# Mutating a minibinder against an IFT22 homolog

The target is the intraflagellar transport protein 22 (IFT22) homolog from Solenopsidini, possibly just one domain of it. All structures and effects here are computed, not measured: each outcome reflects how a structure prediction rates the interface.

Target sequence: MHTLKLVMIGPTESGKTTIANFLADATEISYDYHPTQGVRILEFEIKDIEINNERISKDLELWDCSGNYKYKNCWPAMRKDVHGVILVYSAKTQDSSKKLKEYYDYFVSGAKLGPNSCVIFFYDPDNTTSSTLKTISSTFSNVSHVKCNVDDDGDKLKADFRLFLSALIIKLHEGKEEKLILSDNILFAK

Starting binder, 86 residues: MSEEFKKLLEELEEAIKKKYREKYGEPDEEEMRRLLKFFAEEYEDVIEEIKDLEGLVMFFEILIMKLKSPGGKKLLERLKELEKEE

Here is the predicted structure of the unmutated complex.
């Protein structure tokens, strides 16, 4: 079973690192990615993904990517062979809709993925809003949105993440023959 | 275009060796050359999109970082086996 590659990207101070650590069950309380790389790669297993009333496990490769434009040179590497994209924005930042659209166009559309391969995480650590921002909701009306509060609703966040993974896995099975041939032929038999 | 690409790859090899030494120590020269050639062939589309030395160095640093992970070490061992089968 091949590892799922996910890209997580968002504006500076979007809460991206906090969310990524939580999903990976990282034990470090404070984690800083190294500025010269612009990315950190978290490898972990997610259990209890439900597909057709069966629970499966999946190995993930989560690319926690800087949205800072000084790392734009590395975006082609971050996008290569990506299966799914998580866009992150914060309740406390100004309207990020233009930046999120640029990330979507490059990492989702540019990878020939559809909106079902993307999810938008709305980071609201103080639980101050009940819904996503209207401009972002209308711009991404065909993309799933998840409100993220790690401290208060962590179980809900993990459940929503599993739903996203379930949808990705189903979609990959529908395209299985083409992607498996490319995956098996390129570098490694397994 | 092809000549520009080849010139860029030559400059890239030296820059990557320098970055490798800074983090991991002296590389096996022959193994590094074979790996860079393999990546240049397998990731030609990414390399052509980036087109500048700084971005390419970052890209190859990411690939090396993946190879230093537990999963990447298995991949490297498999590559060596495939070379023996030629």
């Amino acid at each position: 079973m091949h590892t799922l590659k996910l890209v997580m990207i968002g504006p500076t101070e979007s809460g991206k690192t906090t969310i990524a650590n939580f999903l990976a069950d990282a034990t470090e309380i404070s984690y800083d990615y190294h500025p010269t790389q612009g990315v950190r790669i978290l490898e972990f297993e997610i259990k209890d993904i439900e597909i057709n009333n069966e629970r499966i496990s999946k190995d993930l490769e989560l690319w926690d990517c800087s949205g800072n434009y000084k790392y734009k040179n590395c975006w082609p590497a971050m996008r290569k062979d990506v299966h799914g994209v998580i866009l992150v924005y914060s309740a406390k930042t100004q309207d990020s809709s233009k930046k999120l659209k640029e990330y979507y166009d490059y990492f989702v559309s540019g990878a020939k993925l559809g909106p079902n391969s993307c999810v938008i995480f709305f980071y609201d650590p103080d639980n101050t809003t009940s819904s996503t921002l209207k401009t972002i909701s209308s711009t991404f009306s065909n993309v799933s949105h998840v409100k993220c509060n790690v401290d208060d609703d962590g179980d809900k966040l993990k459940a929503d993440f599993r739903l996203f993974l379930s949808a990705l896995i189903i979609k990959l099975h529908e395209g299985k023959e083409e992607k498996l041939i490319l995956s098996d032929n390129i570098l490694f038999a397994k | 275009m092809s000549e520009e690409f080849k010139k860029l790859l030559e400059e890239l090899e030296e820059a990557i060796k320098k970055k490798y030494r800074e983090k991991y120590g002296e590389p096996d020269e022959e193994e590094m050359r074979r790996l860079l050639k393999f990546f240049a062939e397998e990731y030609e589309d990414v390399i052509e999109e980036i087109k500048d030395l700084e971005g390419l160095v970052m890209f190859f640093e990411i690939l090396i970082m993946k190879l230093k992970s537990p999963g990447g070490k298995k991949l490297l061992e498999r590559l060596k086996e495939l070379e023996k089968e030629e």

The binder's second helix lies against target Pro76, Arg79 and Lys80. Its third helix covers target Val39, Ile41, Trp63, Cys74 and Ala77, and its fourth reaches the target's C-terminal tail. Every mutation is in the binder, and each variant is compared with the baseline, the best design so far.

## L75F

Binder Leu75, in helix 4, has no steady target contact. Is L75F expected to increase affinity?

Prediction: No; essentially no change is expected. Phenylalanine finds no lasting partner either, which probably explains the tie. The baseline stays.

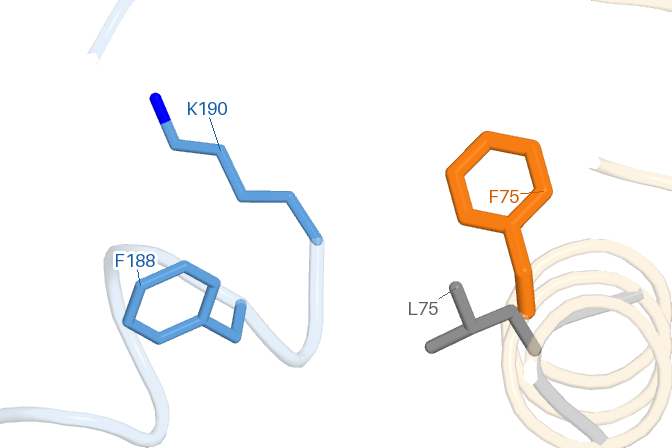
L75F near target Phe188 and Lys190, with the old side chain gray, the new one orange and target residues blue. Here and below, any dashes link polar atoms that lie close in one sampled model; the description keeps to bonds found in a majority of the models.

## K18E and E42W

Binder Lys18, in helix 1, makes no steady contact, and Glu42, in helix 2, grazes target Lys80. True or false: this pair strengthens predicted binding.

Prediction: True, binding improves, and both mutations enter the baseline. The pose shifts and Trp42 rests on target Asn185, while Glu18 stays off the interface. Binder Tyr43 and Leu75 reach target Leu182 and Ser183, and binder Lys66 gains a salt bridge to target Glu43. The broad indole may help recruit the tail, though neither mutation is tested alone.

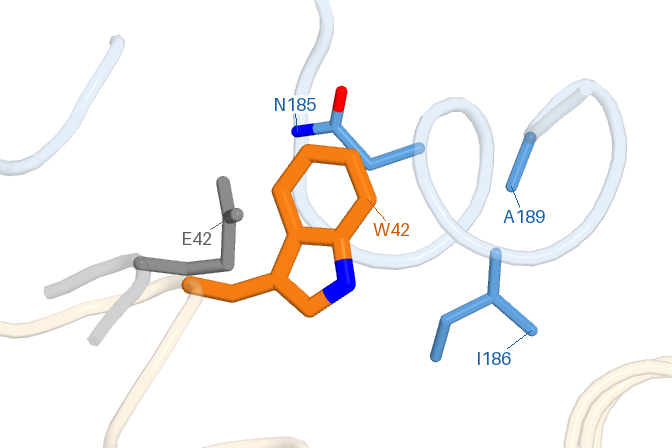
E42W beside target Asn185, Ile186 and Ala189.

## F38Y, F39A, E49H and M58Q

In binder helix 2, Phe38 contacts target Ile186, and Phe39 brushes Leu182 and Ile186. Binder Glu49 lies on target Pro76, forms a salt bridge with Arg79 and hydrogen-bonds to Tyr106. Binder Met58, in helix 3, meets target Gln37, Tyr71 and Cys74. Where does this variant land relative to the baseline?

Prediction: Below it, with no reliable pose. Losing the negative charge beside target Arg79, or nonpolar surface elsewhere, could be responsible.

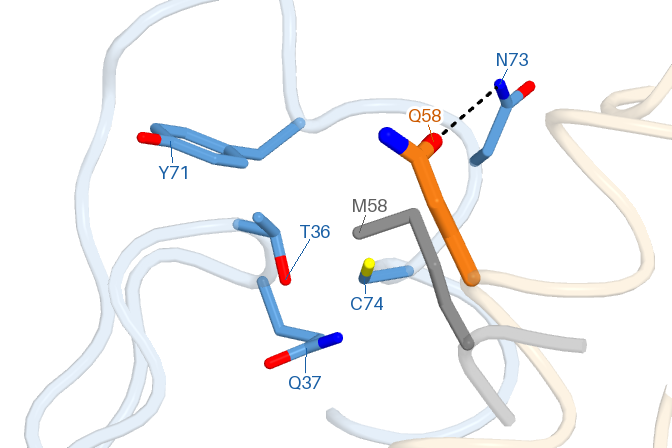
M58Q among target Gln37, Tyr71 and Cys74.

## S69L and R78V

Binder Ser69, in a loop, just reaches target Glu43. Binder Arg78, in helix 4, lies along target Ile186 and Leu187 and hydrogen-bonds to the Ala189 backbone. What does this pair do to the modelled strength of the complex?

Prediction: It weakens it, and the pose becomes uncertain. Valine cannot supply arginine's hydrogen bond, and leucine may suit an acidic neighbor poorly; either could matter.

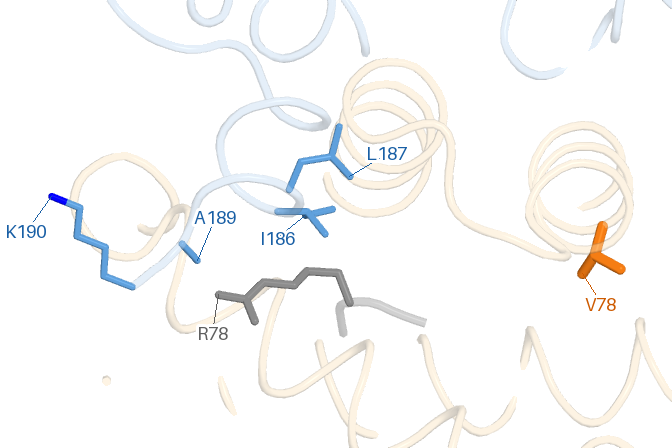
R78V near target Ile186, Leu187 and Ala189, with the variant overlaid on the earlier pose.

## E49D and K66I

Binder Glu49 engages target Pro76, Arg79 and Tyr106, while Lys66, in helix 3, forms salt bridges with target Glu43 and Glu61. Predict the direction in which this pair shifts affinity.

Prediction: Downward; affinity likely drops sharply, and no dependable pose emerges. Aspartate keeps the charge but may fall short of its partners, and isoleucine cannot form salt bridges.

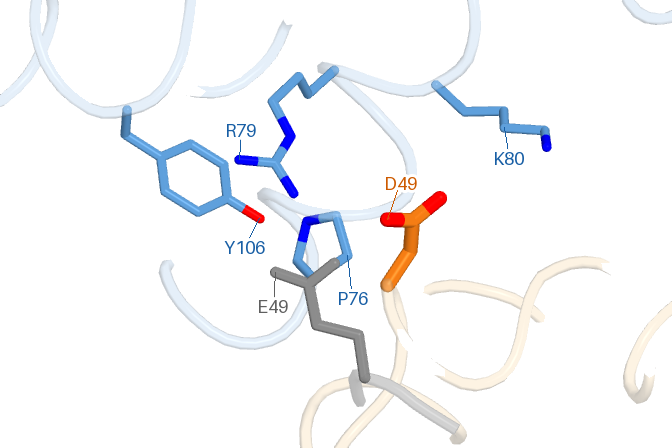
E49D near target Pro76, Arg79 and Tyr106, with the variant overlaid on the earlier pose.

## F59L

Binder Phe59, in helix 3, sits on target Ala77. What is the expected affinity change for F59L?

Prediction: A decrease. Leucine still touches Ala77, and binder Trp42 gains a backbone hydrogen bond to target Lys80. However, binder Trp42 and Tyr43 release the tail, and Lys66 loses its bridge to target Glu43. The smaller side chain may support the surrounding interface less well.

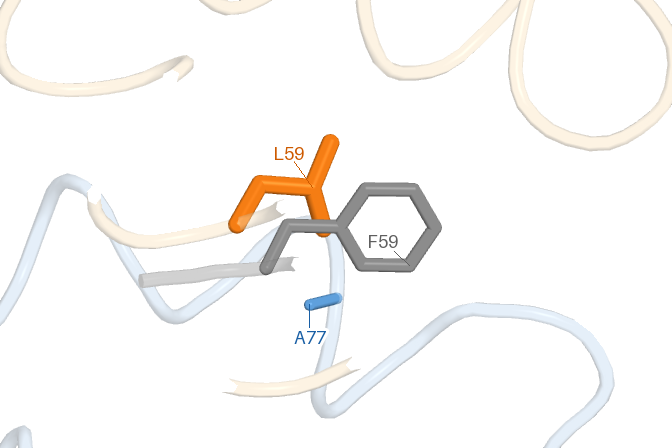
F59L facing target Ala77.

## Y43F, V46Y, M58W and F59W

In binder helix 2, Tyr43 touches target Lys80 and Leu182, and Val46 touches Pro76 and Lys80. Binder Met58 contacts target Gln37, Tyr71 and Cys74, and Phe59 covers Ala77. Are these mutations expected to increase affinity?

Prediction: No; a large decrease is expected, without a trustworthy pose. Bulkier rings at positions 46, 58 and 59 plausibly crowd the interface, though no single culprit can be named.

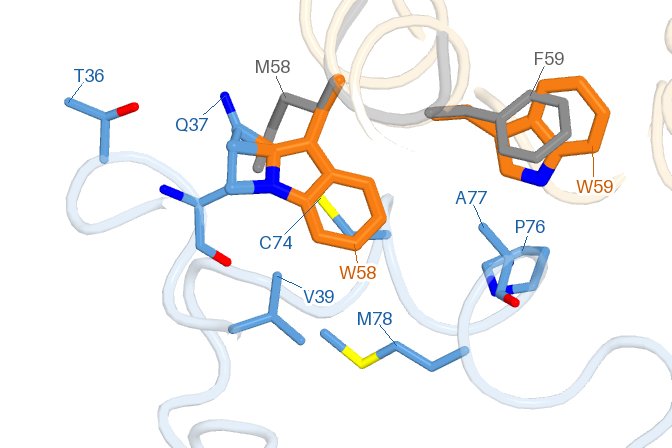
M58W and F59W near target Gln37, Cys74, Pro76 and Ala77.

## Y43F, R78E, L79Y and L82R

Binder Tyr43 rests on target Lys80 and Leu182. In helix 4, Arg78 holds target Ile186, Leu187 and the Ala189 backbone, Leu79 touches Ile186, and Leu82 touches Ala189. True or false: this set strengthens predicted binding.

Prediction: False; binding gets weaker, and the binder cannot be placed with confidence. More polar side chains may fit the greasy tail poorly, and the lost hydroxyl at position 43 could also contribute.

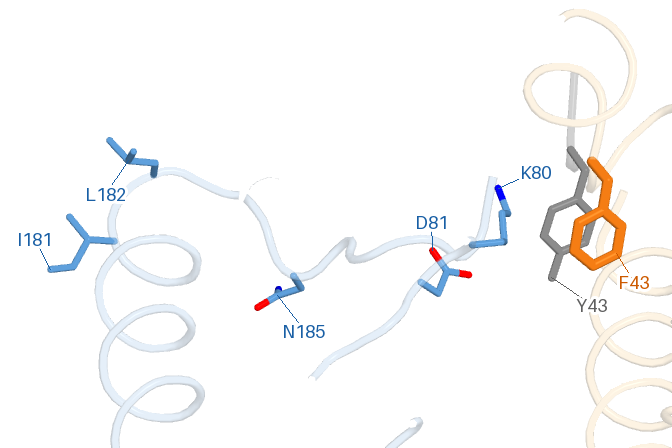
Y43F near target Lys80, Asp81 and Leu182.

## Y43F and E61A

Binder Tyr43 contacts target Lys80 and Leu182, while the binder's own Glu61, in helix 3, skims target His34 and Gln37. Where does this variant land relative to the baseline?

Prediction: Far below it, with no settled pose. These contacts do not explain so large a drop. Every variant carrying Y43F fares worse, which casts suspicion on it, but it never appears alone.

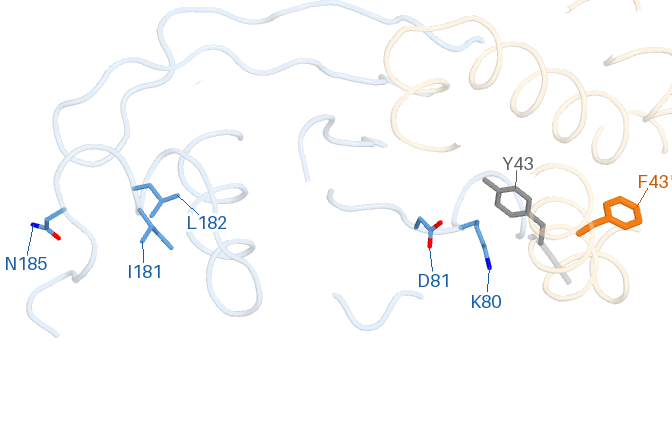
Y43F beside target Lys80, Leu182 and Asn185.

## D28S, I47V, K73D and E83M

Binder Asp28 lies in a loop, Ile47 in helix 2, and Lys73 and Glu83 in helix 4; none steadily touches the target. What does this set do to the modelled strength of the complex?

Prediction: It strengthens it, and all four mutations join the baseline. The new residues make no steady contact either, but the pose shifts. Binder Trp42 leaves target Asn185 to pack on Lys80 and hydrogen-bond with Asp81, and its backbone also bonds to Lys80. Binder Tyr43 loses target Leu182, and Lys66 loses target Glu43. The benefit seems indirect, and its source is unclear.

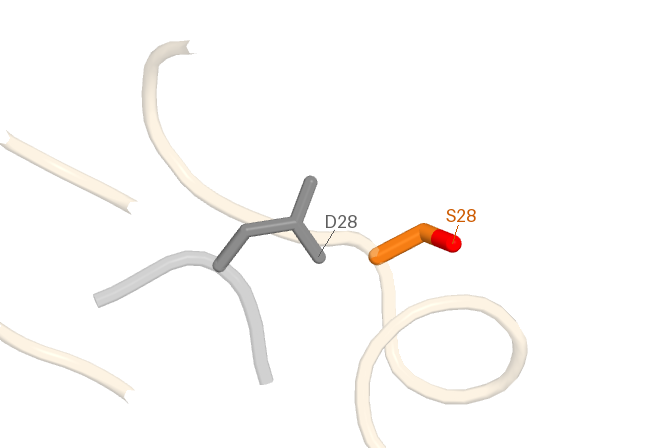
D28S with the earlier binder overlaid on the variant's pose, and no target residue near enough to draw.

## W42E, M65Y, P70D and K74R

Binder Trp42 holds target Lys80 and Asp81, and Met65, in helix 3, lies on target His34 and Ile41. In helix 4, Pro70 grazes target Glu43, and Lys74 pairs with target Asp59. Predict the direction in which this set shifts affinity.

Prediction: Neither direction; affinity is likely unchanged, and the baseline stays. Binder Tyr65 adds target Arg40 and a hydrogen bond to the Ile41 backbone. Binder Arg74 switches to target Thr3, Glu43 and Glu61. Binder Glu42 and Asp70 make backbone hydrogen bonds but put negative charges beside target Asp81 and Glu43, respectively. Gains and repulsions may cancel.

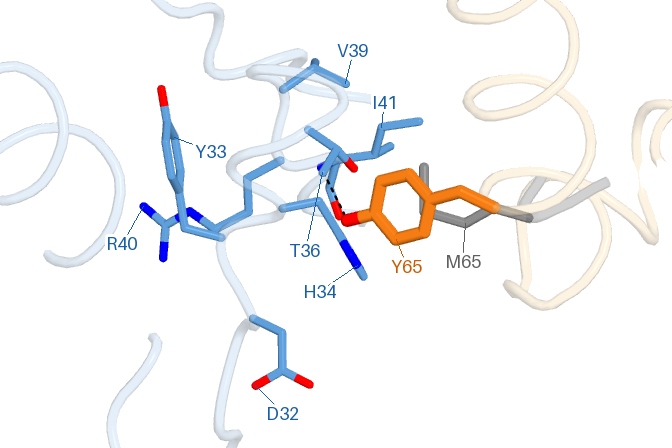
M65Y near target His34, Arg40 and Ile41.

## I62M and K66A

In binder helix 3, Ile62 nestles against target Val39 and Trp63, and Lys66 forms a salt bridge with target Glu61. What is the expected affinity change for this variant?

Prediction: A large decrease, with no reliable pose. Alanine removes the charge pair, and flexible methionine may fill the nonpolar patch less snugly than branched isoleucine.

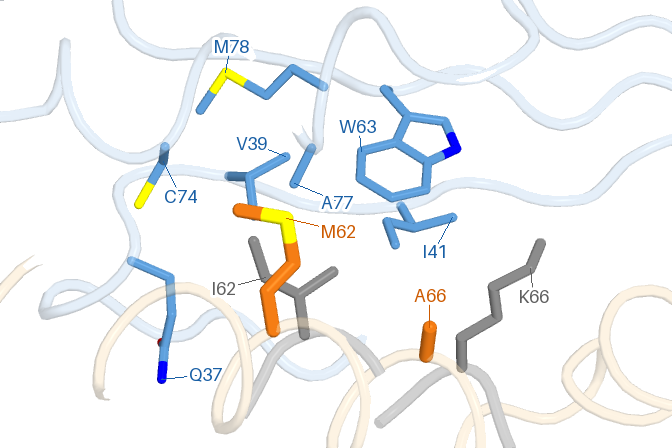
I62M and K66A near target Val39, Ile41 and Trp63.

## M65F

Binder Met65 lies on target His34 and Ile41. Is M65F expected to increase affinity?

Prediction: Yes, an increase is expected, and M65F enters the baseline. The ring settles on target Tyr33 and Pro35. Binder Ile62 also gains target Pro35, Met58 trades target Gln37 for Thr36, and Asp45 packs against target Lys80. Aromatic rings pair well with tyrosine and proline, which probably helps seat this stretch of the target.

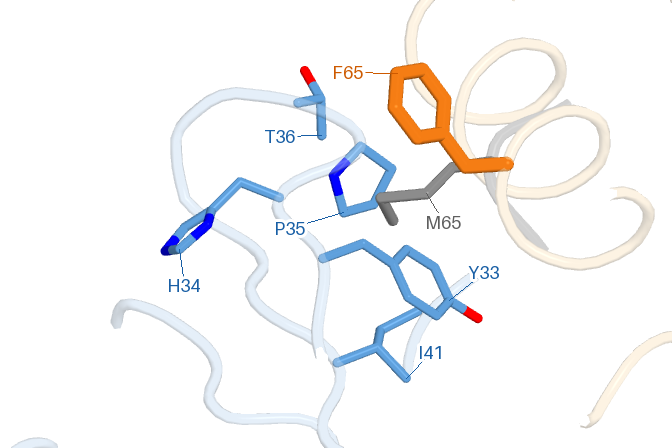
M65F beside target Tyr33, His34, Pro35 and Ile41.

## E49Q and F59W

Binder Glu49 touches target Pro76, bridges to Arg79 and hydrogen-bonds to Tyr106, while Phe59 covers target Ala77. True or false: this pair strengthens predicted binding.

Prediction: False; binding gets much weaker. Gln49 keeps target Pro76 but loses Tyr106 and only hydrogen-bonds to Arg79. Trp59 gains nothing beyond Ala77. Binder Trp42 stops packing on target Lys80 and Asp81, although binder Glu61 gains a hydrogen bond to target Thr36. Lost charge and added bulk are both plausible causes.

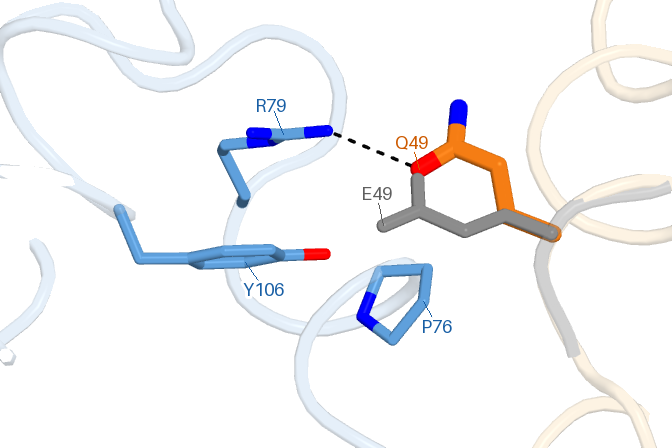
E49Q facing target Pro76, Arg79 and Tyr106.

## E61Y and R78H

Binder Glu61 lightly touches target Pro35 and Thr36, and Arg78 now has no steady contact. Where does this variant land relative to the baseline?

Prediction: Far below it. Tyr61 meets target Gln37, while His78 finds no partner. Binder Met58 loses target Thr36, and Ile62 exchanges target Pro35 and Thr36 for Val39. The new ring may unseat this part of the target, though R78H cannot be ruled out.

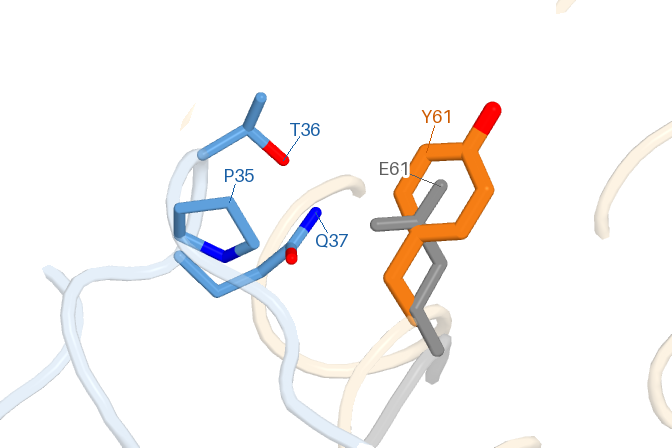
E61Y near target Pro35, Thr36 and Gln37.

## I62T

Binder Ile62 fits against target Pro35, Thr36 and Trp63. What does I62T do to the modelled strength of the complex?

Prediction: It weakens it greatly. Threonine retains Pro35 and Trp63 but loses Thr36. Binder Ser69 also loses target Tyr33, and Asp45 stops packing on target Lys80. A smaller, polar side chain probably underfills this largely nonpolar site.

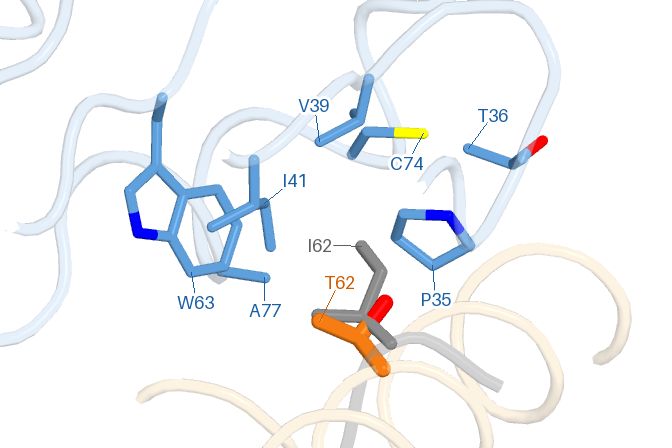
I62T among target Pro35, Thr36 and Trp63.

## I50F and F65I

Binder Ile50, in a loop, touches target Pro76, and Phe65 rests on target Tyr33 and Pro35. Predict the direction in which this pair shifts affinity.

Prediction: Downward; affinity likely falls steeply, and the pose is unresolved. Position 65 loses its flat ring, while a new ring at 50 may crowd target Pro76.

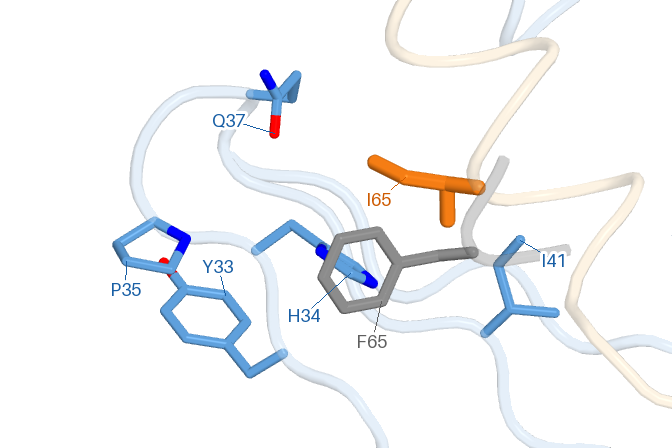
F65I near target Tyr33 and Pro35.

## The final design

The best design carries K18E, D28S, E42W, I47V, M65F, K73D and E83M. It has a confidently modelled interface and is predicted to bind far better than the start.

Final sequence: MSEEFKKLLEELEEAIKEKYREKYGEPSEEEMRRLLKFFAEWYEDVVEEIKDLEGLVMFFEILIFKLKSPGGDKLLERLKELMKEE

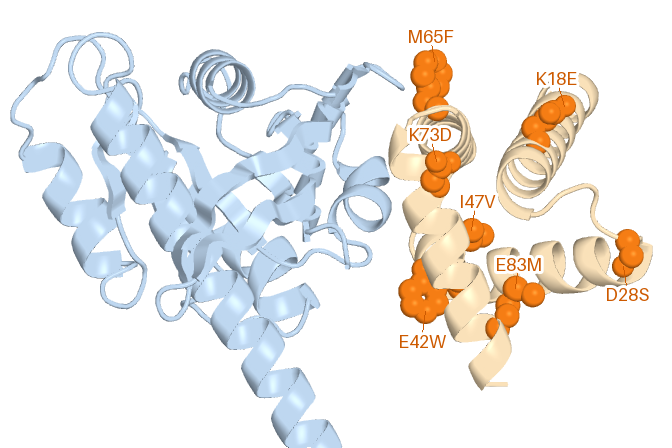
The final complex, with the target pale blue, the binder pale orange and side chains that differ from the start as orange spheres.

## What this target wants

The predictions favor well-fitted nonpolar side chains on binder helix 3: Phe65 on target Tyr33 and Pro35, Ile62 against Pro35, Thr36 and Trp63, and Phe59 on Ala77. Single mutations support each of these choices.

Support elsewhere comes from combined mutations and modelled contacts. It favors compact binder Val46 and Ile50 on target Pro76, Met58 on target Thr36 and Cys74, and Tyr43 on target Lys80. Binder Trp42 adds contact with target Lys80 and Asp81, though one variant holds level without it. Complementary charges complete the interface: binder Glu49 with target Arg79, Asp45 with target Lys80, Lys66 with target Glu61, and Lys74 with target Asp59.

The predictions argue against leucine at binder position 59 and threonine at 62. More tentatively, they disfavor replacing binder Tyr43 or Glu61, shortening or neutralizing Glu49, removing the charge of Lys66, and adding bulky rings at 46, 50, 58 or 59.